# Editing a nanobody against a leucine-responsive regulatory protein

The target is the leucine-responsive regulatory protein of Marinomonas spartinae, or possibly one domain of it: MRCSETPCWQRLKRLEEEGIITDYQASLDRRKLGFGVMAFVQLTCNQHDADTTQTFEHMIQQCDNVLSCHNTTGEADFLLQVVAKDLDDYRRFVDQVLRKLPGVSAIASNMSLRELKASTRLSL

The starting binder is this nanobody, numbered sequentially along the chain: QVQLQESGGGLVQPGGSLRLSCAASGSIDDDTTMGWYRQPPGKQREWVATILDPDYKFYADSVKGRFAISRDNAKNTVYLQMNDLKPEDTAVYYCNAEDDDGNSWGQGTQVTVSS

The predicted pose of the binder on its target:
Amino acid sequence: MRCSETPCWQRLKRLEEEGIITDYQASLDRRKLGFGVMAFVQLTCNQHDADTTQTFEHMIQQCDNVLSCHNTTGEADFLLQVVAKDLDDYRRFVDQVLRKLPGVSAIASNMSLRELKASTRLSL
Amino acid sequence: QVQLQESGGGLVQPGGSLRLSCAASGSIDDDTTMGWYRQPPGKQREWVATILDPDYKFYADSVKGRFAISRDNAKNTVYLQMNDLKPEDTAVYYCNAEDDDGNSWGQGTQVTVSS
Repeated sequence: MRCSETPCWQRLKRLEEEGIITDYQASLDRRKLGFGVMAFVQLTCNQHDADTTQTFEHMIQQCDNVLSCHNTTGEADFLLQVVAKDLDDYRRFVDQVLRKLPGVSAIASNMSLRELKASTRLSL
Repeated sequence: QVQLQESGGGLVQPGGSLRLSCAASGSIDDDTTMGWYRQPPGKQREWVATILDPDYKFYADSVKGRFAISRDNAKNTVYLQMNDLKPEDTAVYYCNAEDDDGNSWGQGTQVTVSS
């Protein structure tokens, strides 16, 4: 990054005003926080009415251990990134929450064995 | 198919409280998801709260902190405690039960919040 005649704080402010910078967040180490499990979870839904969809989306937003949820193409409807303390903790989340989400008919779990690259940052 | 009957609606002043009850006829197992929806006058039905088995409760942003959902399995009843009620909470409130056979809805109970 080159600093010219315009101060760096003014350039940051411009990026915020343009909506390029949406927020500021610290990057946290999940293992030091006690999350030893990362899973990529595919959900298939068999009910797509407005009440079911609205409720599903609001409930997912409130699951703190769901790091992301994307509506994807392919056989599954959603792809989730989920953290848990251990496999027993993950199993309880699947059984007590994911299986009970409105409209969910199938769940496929893919456990992360090793994180080779895990950044959501875009290069500037 | 589960039959649901709501009760506890009425007229209340802003800032007041009401407790809604939803009694189910027939057995509700642990896999049955129970919740509350509401339909404000002239608007589409909107989600309010959902209770999964007793430790997992979810709320719409507009009611979070003011409403509390709970479940009494011995009575086959779900409750919605509504505190700090506001005029925008005026609606017909519906109980919902979802299982493998689909959704069951109650007939609704009117809640009116006006000064």

Every structure and binding effect described here comes from prediction, and none has been measured.

Candidate 1. Valine in place of the binder's Asp53 leaves predicted binding about level with the parent sequence, meaning the best design so far. In this CDR2 position, both the old and new residues only graze the target's Lys100. Removing a negative charge near a lysine might seem costly, but the aspartate makes no salt bridge, so there appears to be little to lose. The edit is set aside.

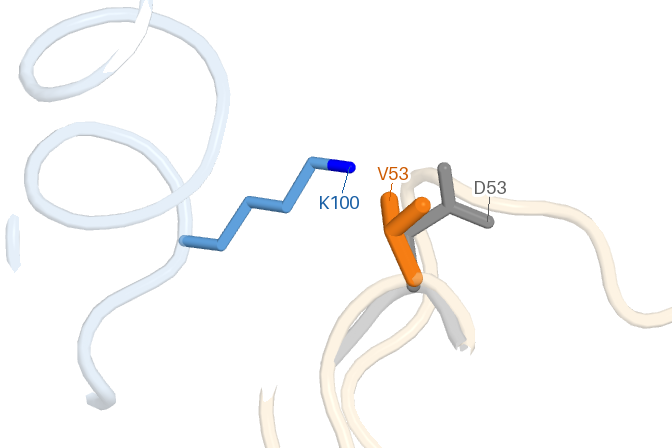
Valine in place of Asp53 near the target's Lys100, with the old side chain gray, the new one orange and target residues blue. Only one of the repeated predictions is pictured each time, with dashes for its possible hydrogen bonds; the description keeps to bonds found in a majority of the models.

Candidate 2. Threonine in place of the binder's Asp53 is predicted to strengthen binding. Where aspartate brushes the target's Lys100, threonine lightly touches Gln96 as well. A small, neutral, polar side chain may suit this edge of the interface, though such faint contacts do not really explain the gain. Thr53 joins the parent sequence.

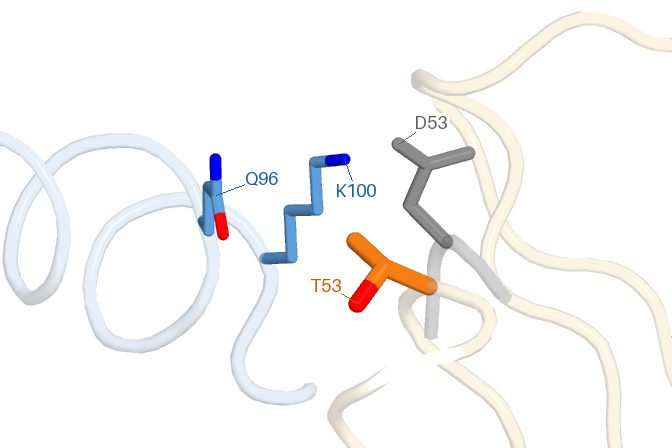
Threonine in place of Asp53, with the target's Gln96 and Lys100.

Candidate 3. With isoleucine in place of Thr33 in CDR1, the binder scores below the parent sequence. Threonine forms a hydrogen bond to the backbone of the target's Lys100, whereas isoleucine only rests against that residue. Both side chains are branched, but isoleucine has no hydroxyl, and its extra hydrocarbon apparently cannot make up for the lost bond. Thr33 stays.

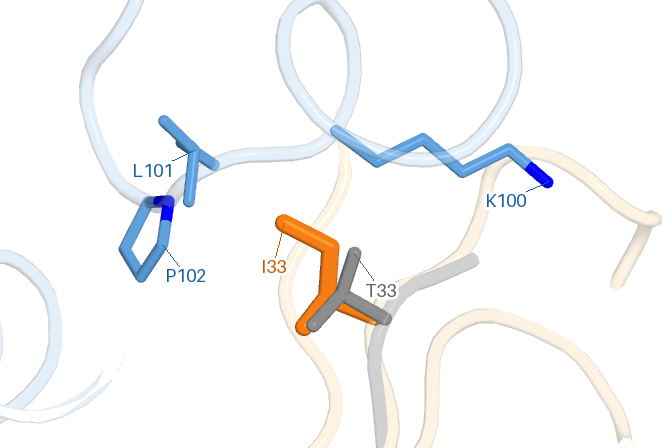
Isoleucine in place of Thr33, with the target's Lys100, Leu101 and Pro102.

Candidate 4. Serine in place of Asp31, aspartate in place of Phe58 and isoleucine in place of Tyr59 together make the binder a far poorer predicted partner. In the parent sequence, Asp31 skims the target's Lys100, Phe58 lies against its Met59, Gln62 and Cys63, and Tyr59 makes a backbone hydrogen bond to its Gln62. The variant has no reliable modelled position on the target, so its contacts cannot be read. Putting a charge against the sulfur-containing methionine and cysteine is a plausible cause, but the edits are not separated here. All are dropped.

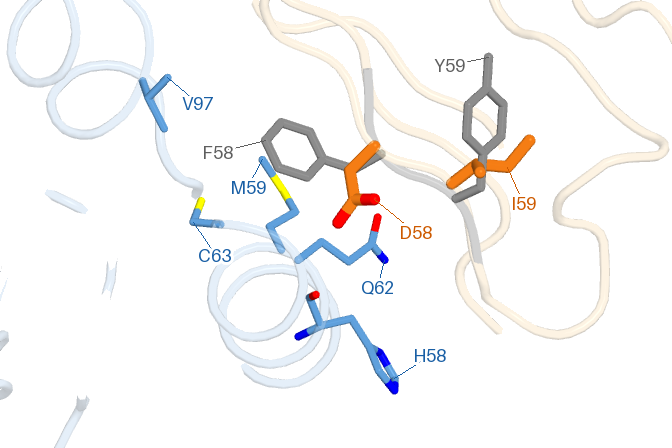
Aspartate in place of Phe58 and isoleucine in place of Tyr59, overlaid on the parent sequence's pose, with the target's His58, Met59, Gln62, Cys63 and Val97.

Candidate 5. Asparagine in place of Asp30, leucine in place of Thr33 and alanine in place of Tyr56 are predicted to weaken binding greatly. The binder's Asp30 and Thr33 both hydrogen-bond to the target's Lys100, and its Tyr56 covers the target's Gln96 and Val97. After the edits, no dependable binding arrangement emerges. Leucine lacks the hydroxyl, as isoleucine does, and alanine removes a whole aromatic ring. Either loss could contribute, but no single edit can be blamed, and none is kept.

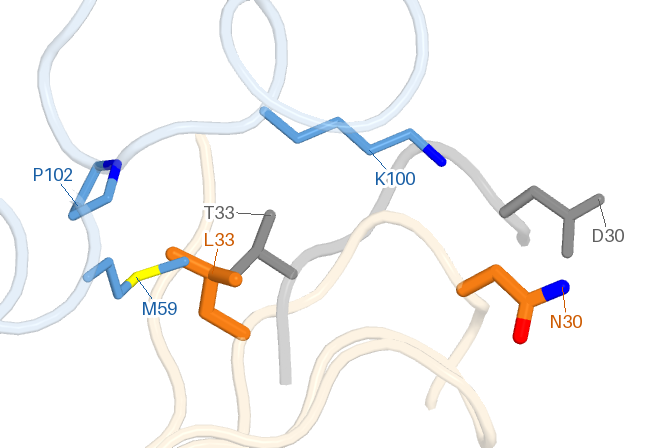
Leucine in place of Thr33 and asparagine in place of Asp30, with the target's Met59, Lys100 and Pro102.

Candidate 6. Glutamine in place of the binder's Phe58 scores far below the parent sequence. The phenyl ring sits against the target's Met59, Gln62 and Cys63, and without it the complex cannot be modelled with confidence. Because this edit comes alone, it shows that disturbing position 58 is enough for a large predicted loss. Glutamine is uncharged, which suggests that the problem is the missing broad, nonpolar surface. Phe58 is retained.

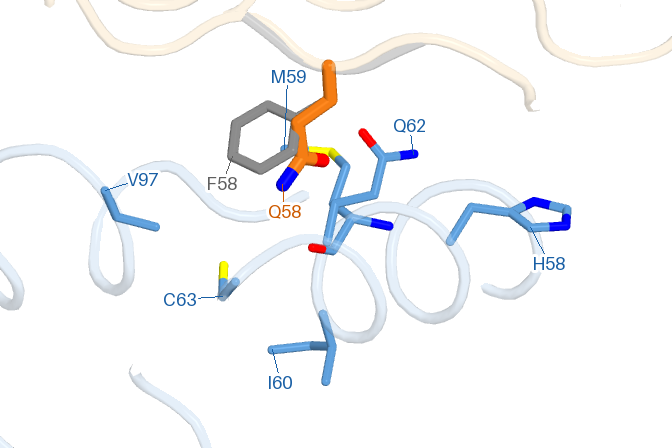
Glutamine in place of Phe58, overlaid on the parent sequence's pose, with the target's His58, Met59, Ile60, Gln62, Cys63 and Val97.

Candidate 7. Tryptophan in place of Glu98, in the binder's CDR3, is predicted to boost binding. Glutamate leans on the target's Pro102 and hydrogen-bonds to the backbone of Gly103. Tryptophan gives up that bond but spreads across the target's Gln47, Pro102 and Gly103. Aromatic rings often stack well on proline, and glycine leaves its backbone open to a flat partner, so wider coverage of these loops probably outweighs the lost bond. Trp98 is carried forward.

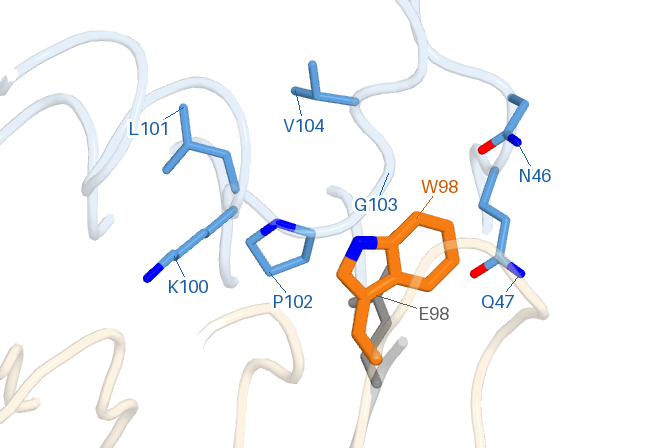
Tryptophan in place of Glu98, with the target's Asn46, Gln47 and Lys100 through Val104.

Candidate 8. The binder with leucine in place of Met34, glycine in place of Asp100 and glutamate in place of Asp101 is superior by the score. None of the old residues keeps a consistent contact with the target, and neither does Leu34. Gly100 now brushes the target's Asn46 and Val104, while Glu101 makes a backbone hydrogen bond to Asn46. Elsewhere, the binder's Thr33 gains packing against the target's Pro102, and Trp98 gains a hydrogen bond to the backbone of the target's Leu101. Glycine's flexibility may let CDR3 settle closer, but the credit belongs to the group. All three edits enter the parent sequence.

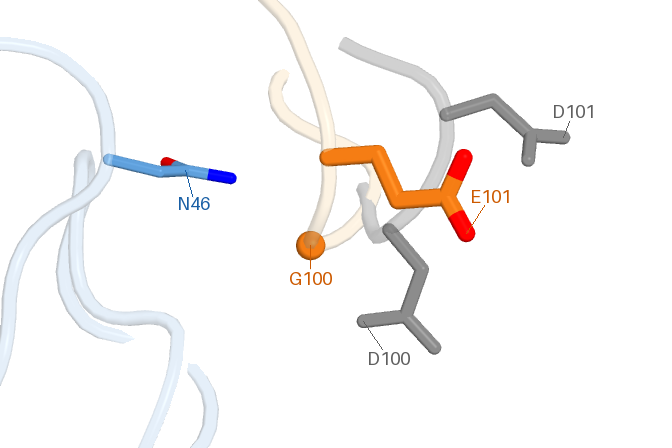
Glutamate in place of Asp101 and glycine in place of Asp100, with the target's Asn46.

Candidate 9. Isoleucine in place of the binder's Glu101 makes little difference to predicted binding. The backbone hydrogen bond to the target's Asn46 survives the exchange of an acidic side chain for a hydrophobic one. This position therefore seems to contribute through the placement of its main chain, with no particular need for a charge. The parent sequence keeps Glu101.

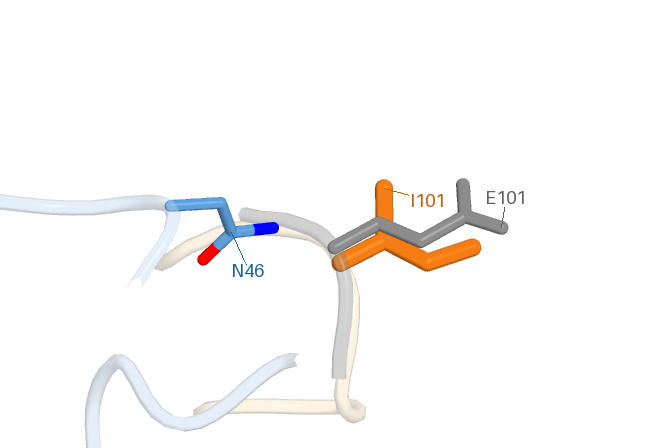
Isoleucine in place of Glu101, with the target's Asn46.

Candidate 10. Arginine in place of the binder's Trp98 is predicted to diminish binding sharply. Arginine still reaches the target's Pro102, and it both packs against and hydrogen-bonds to Thr52, but tryptophan's contacts with Gln47, Leu101 and Gly103 disappear. The binder's Thr33 also loses Pro102, and its Asn103 loses a hydrogen bond to the target's Thr52. With both glutamate and arginine scoring below tryptophan, the site appears to prefer a broad, rigid ring to a flexible chain of either charge. Trp98 remains.

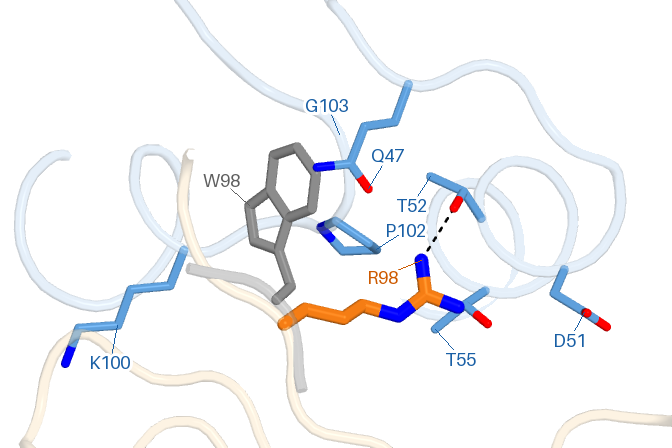
Arginine in place of Trp98, with the target's Gln47, Asp51, Thr52, Thr55, Lys100, Pro102 and Gly103.

Candidate 11. With glutamate in place of Asp30, the binder scores about the same as the parent sequence. Both residues make a backbone hydrogen bond to the target's Lys100, so lengthening the side chain seems to offer nothing new. Both are also acidic, which leaves open whether the charge matters. Asp30 stays.

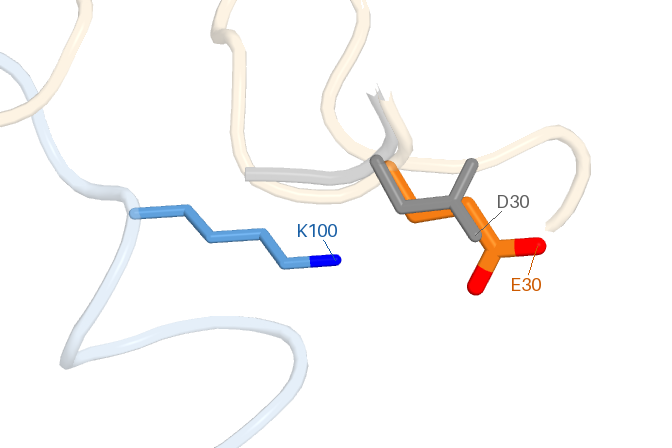
Glutamate in place of Asp30, with the target's Lys100.

Candidate 12. Glutamine in place of Gly102 in the binder's CDR3 neither strengthens nor weakens predicted binding appreciably. Glycine has no lasting contact with the target, and glutamine finds none. There appears to be room for a longer side chain here, but no partner for its amide. The edit is not adopted.

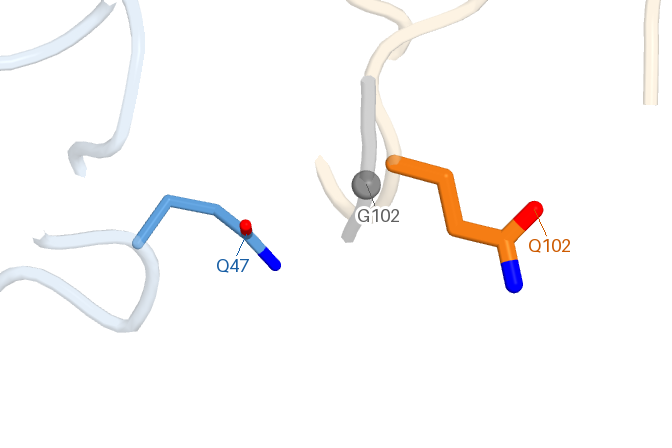
Glutamine in place of Gly102, with the target's Gln47.

Candidate 13. Alanine in place of the binder's Gly102 is roughly equal by the score. Alanine makes no persistent target contact either. The packing of the binder's Thr33 against the target's Pro102 lapses without an evident penalty, suggesting that this contact matters less than the threonine's hydrogen bond. The parent sequence is unchanged.

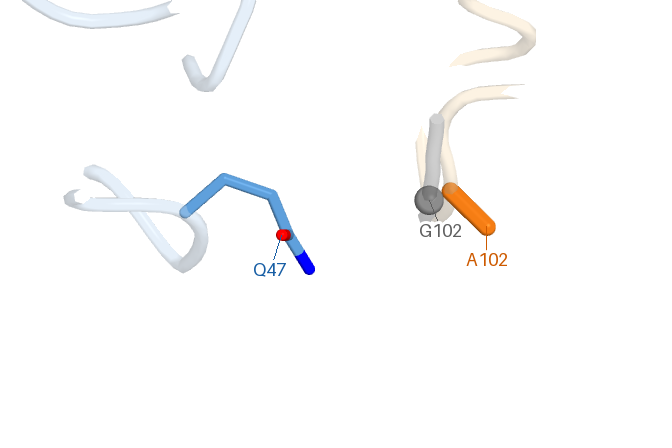
Alanine in place of Gly102, with the target's Gln47.

Candidate 14. Valine in place of Thr53 gives a predicted binder about as good as the parent sequence. These similarly shaped residues both lightly touch the target's Gln96 and Lys100. Valine has now matched aspartate in one background and threonine in another, so threonine's earlier gain cannot safely be assigned to its hydroxyl. Thr53 is kept.

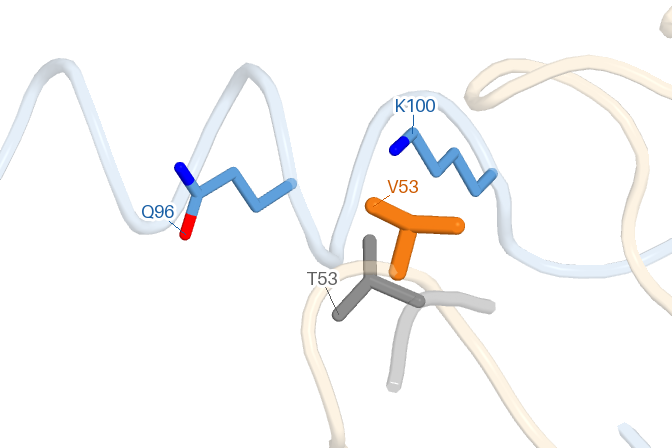
Valine in place of Thr53, with the target's Gln96 and Lys100.

Candidate 15. Arginine in place of Thr53, asparagine in place of Tyr56 and glutamate in place of Phe58 leave the binder far inferior by the score. The parent sequence uses these CDR2 residues to reach the target's Met59, Gln62, Cys63, Gln96, Val97 and Lys100, while the variant yields no trustworthy complex. Both aromatic rings give way to polar groups, and a positive charge arrives near the target's lysine. Losing Phe58 could be sufficient, judging by candidate 6, so little can be concluded about the other edits. All are discarded.

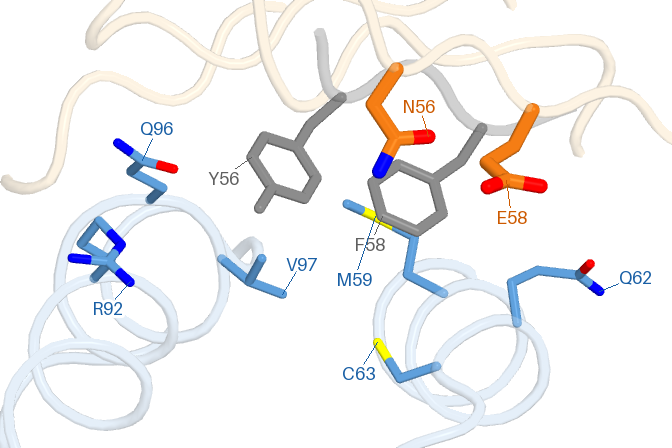
Glutamate in place of Phe58 and asparagine in place of Tyr56, with the target's Met59, Gln62, Cys63, Arg92, Gln96 and Val97.

Candidate 16. Predicted binding holds steady with histidine in place of the binder's Tyr59. The backbone hydrogen bond to the target's Gln62 is present before and after. Unlike its neighbour Phe58, this residue does not pack against the target, which probably explains why a smaller ring is tolerated. Tyr59 stays.

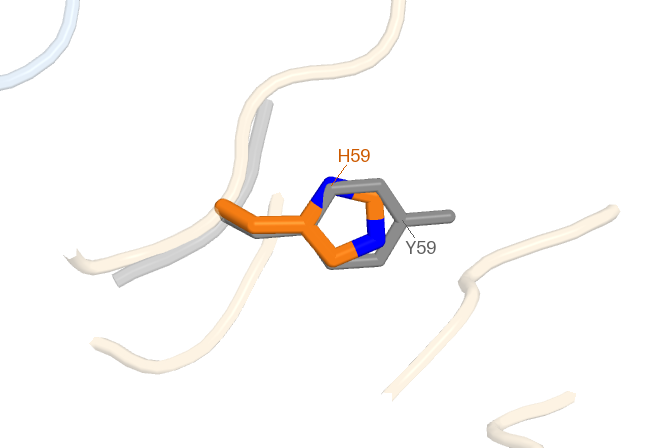
Histidine in place of Tyr59, with no target residue near enough to be drawn.

Candidate 17. Arginine in place of the binder's Tyr59 scores on a par with the parent sequence. The backbone hydrogen bond to the target's Gln62 persists even with a charged, nonaromatic side chain, supporting the inference that the main chain does the work here. The edit is not carried forward.

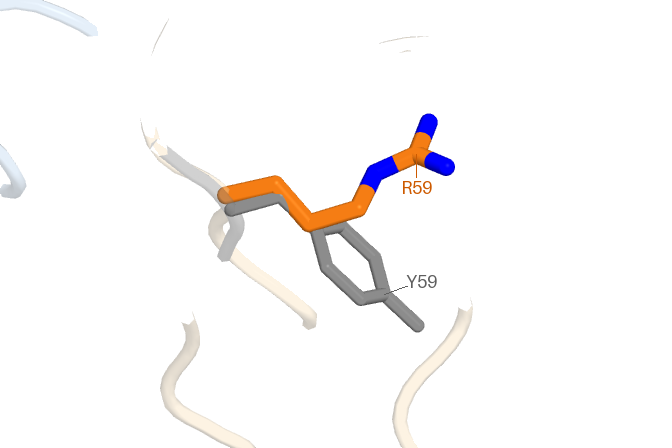
Arginine in place of Tyr59, with no target residue near enough to be drawn.

The best design overall is candidate 8, a far better predicted binder than the starting nanobody, with a confidently modelled interface. It carries Leu34, Thr53, Trp98, Gly100 and Glu101: QVQLQESGGGLVQPGGSLRLSCAASGSIDDDTTLGWYRQPPGKQREWVATILTPDYKFYADSVKGRFAISRDNAKNTVYLQMNDLKPEDTAVYYCNAWDGEGNSWGQGTQVTVSS

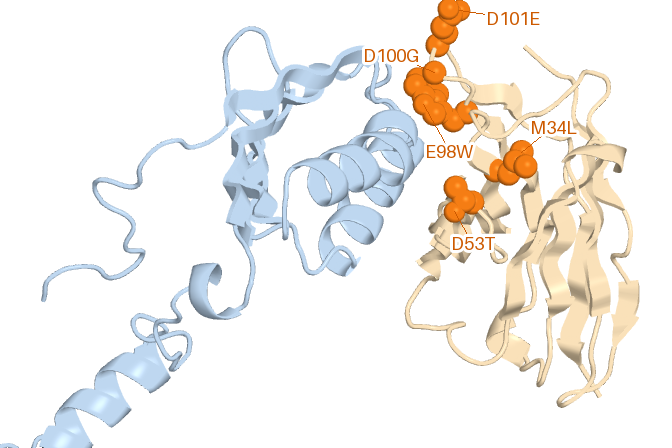
The whole final complex, with the target pale blue, the binder pale orange and side chains that differ from the start shown as orange spheres.

For this target, the predictions favor aromatic coverage combined with well-placed hydrogen bonds. The clearest preferences in the binder are phenylalanine at 58 against the target's Met59, Gln62 and Cys63, tryptophan at 98 across the target's Gln47 and Leu101 to Gly103 loop, and threonine at 33 for its bond to the backbone of the target's Lys100. Tyr56, over the target's Gln96 and Val97, is sensible to keep, although it is only edited in combination. Leu34, Gly100 and Glu101 are favored as a set.

Several unedited binder residues complete the modelled interface. Trp47, Thr50 and Leu52 gather around the target's Met59. Tyr37, Arg45 and Trp105 meet the target's Asp51, with Arg45 forming a salt bridge, while Tyr37 and Asn103 hydrogen-bond to the target's Thr55 and Thr52, respectively.

Binder positions 30, 59 and 101 bond through the backbone and tolerate the single edits tried, as do the peripheral positions 53 and 102. The predictions argue against a polar or charged replacement for Phe58, a flexible charged side chain at 98, and a purely hydrophobic residue at 33.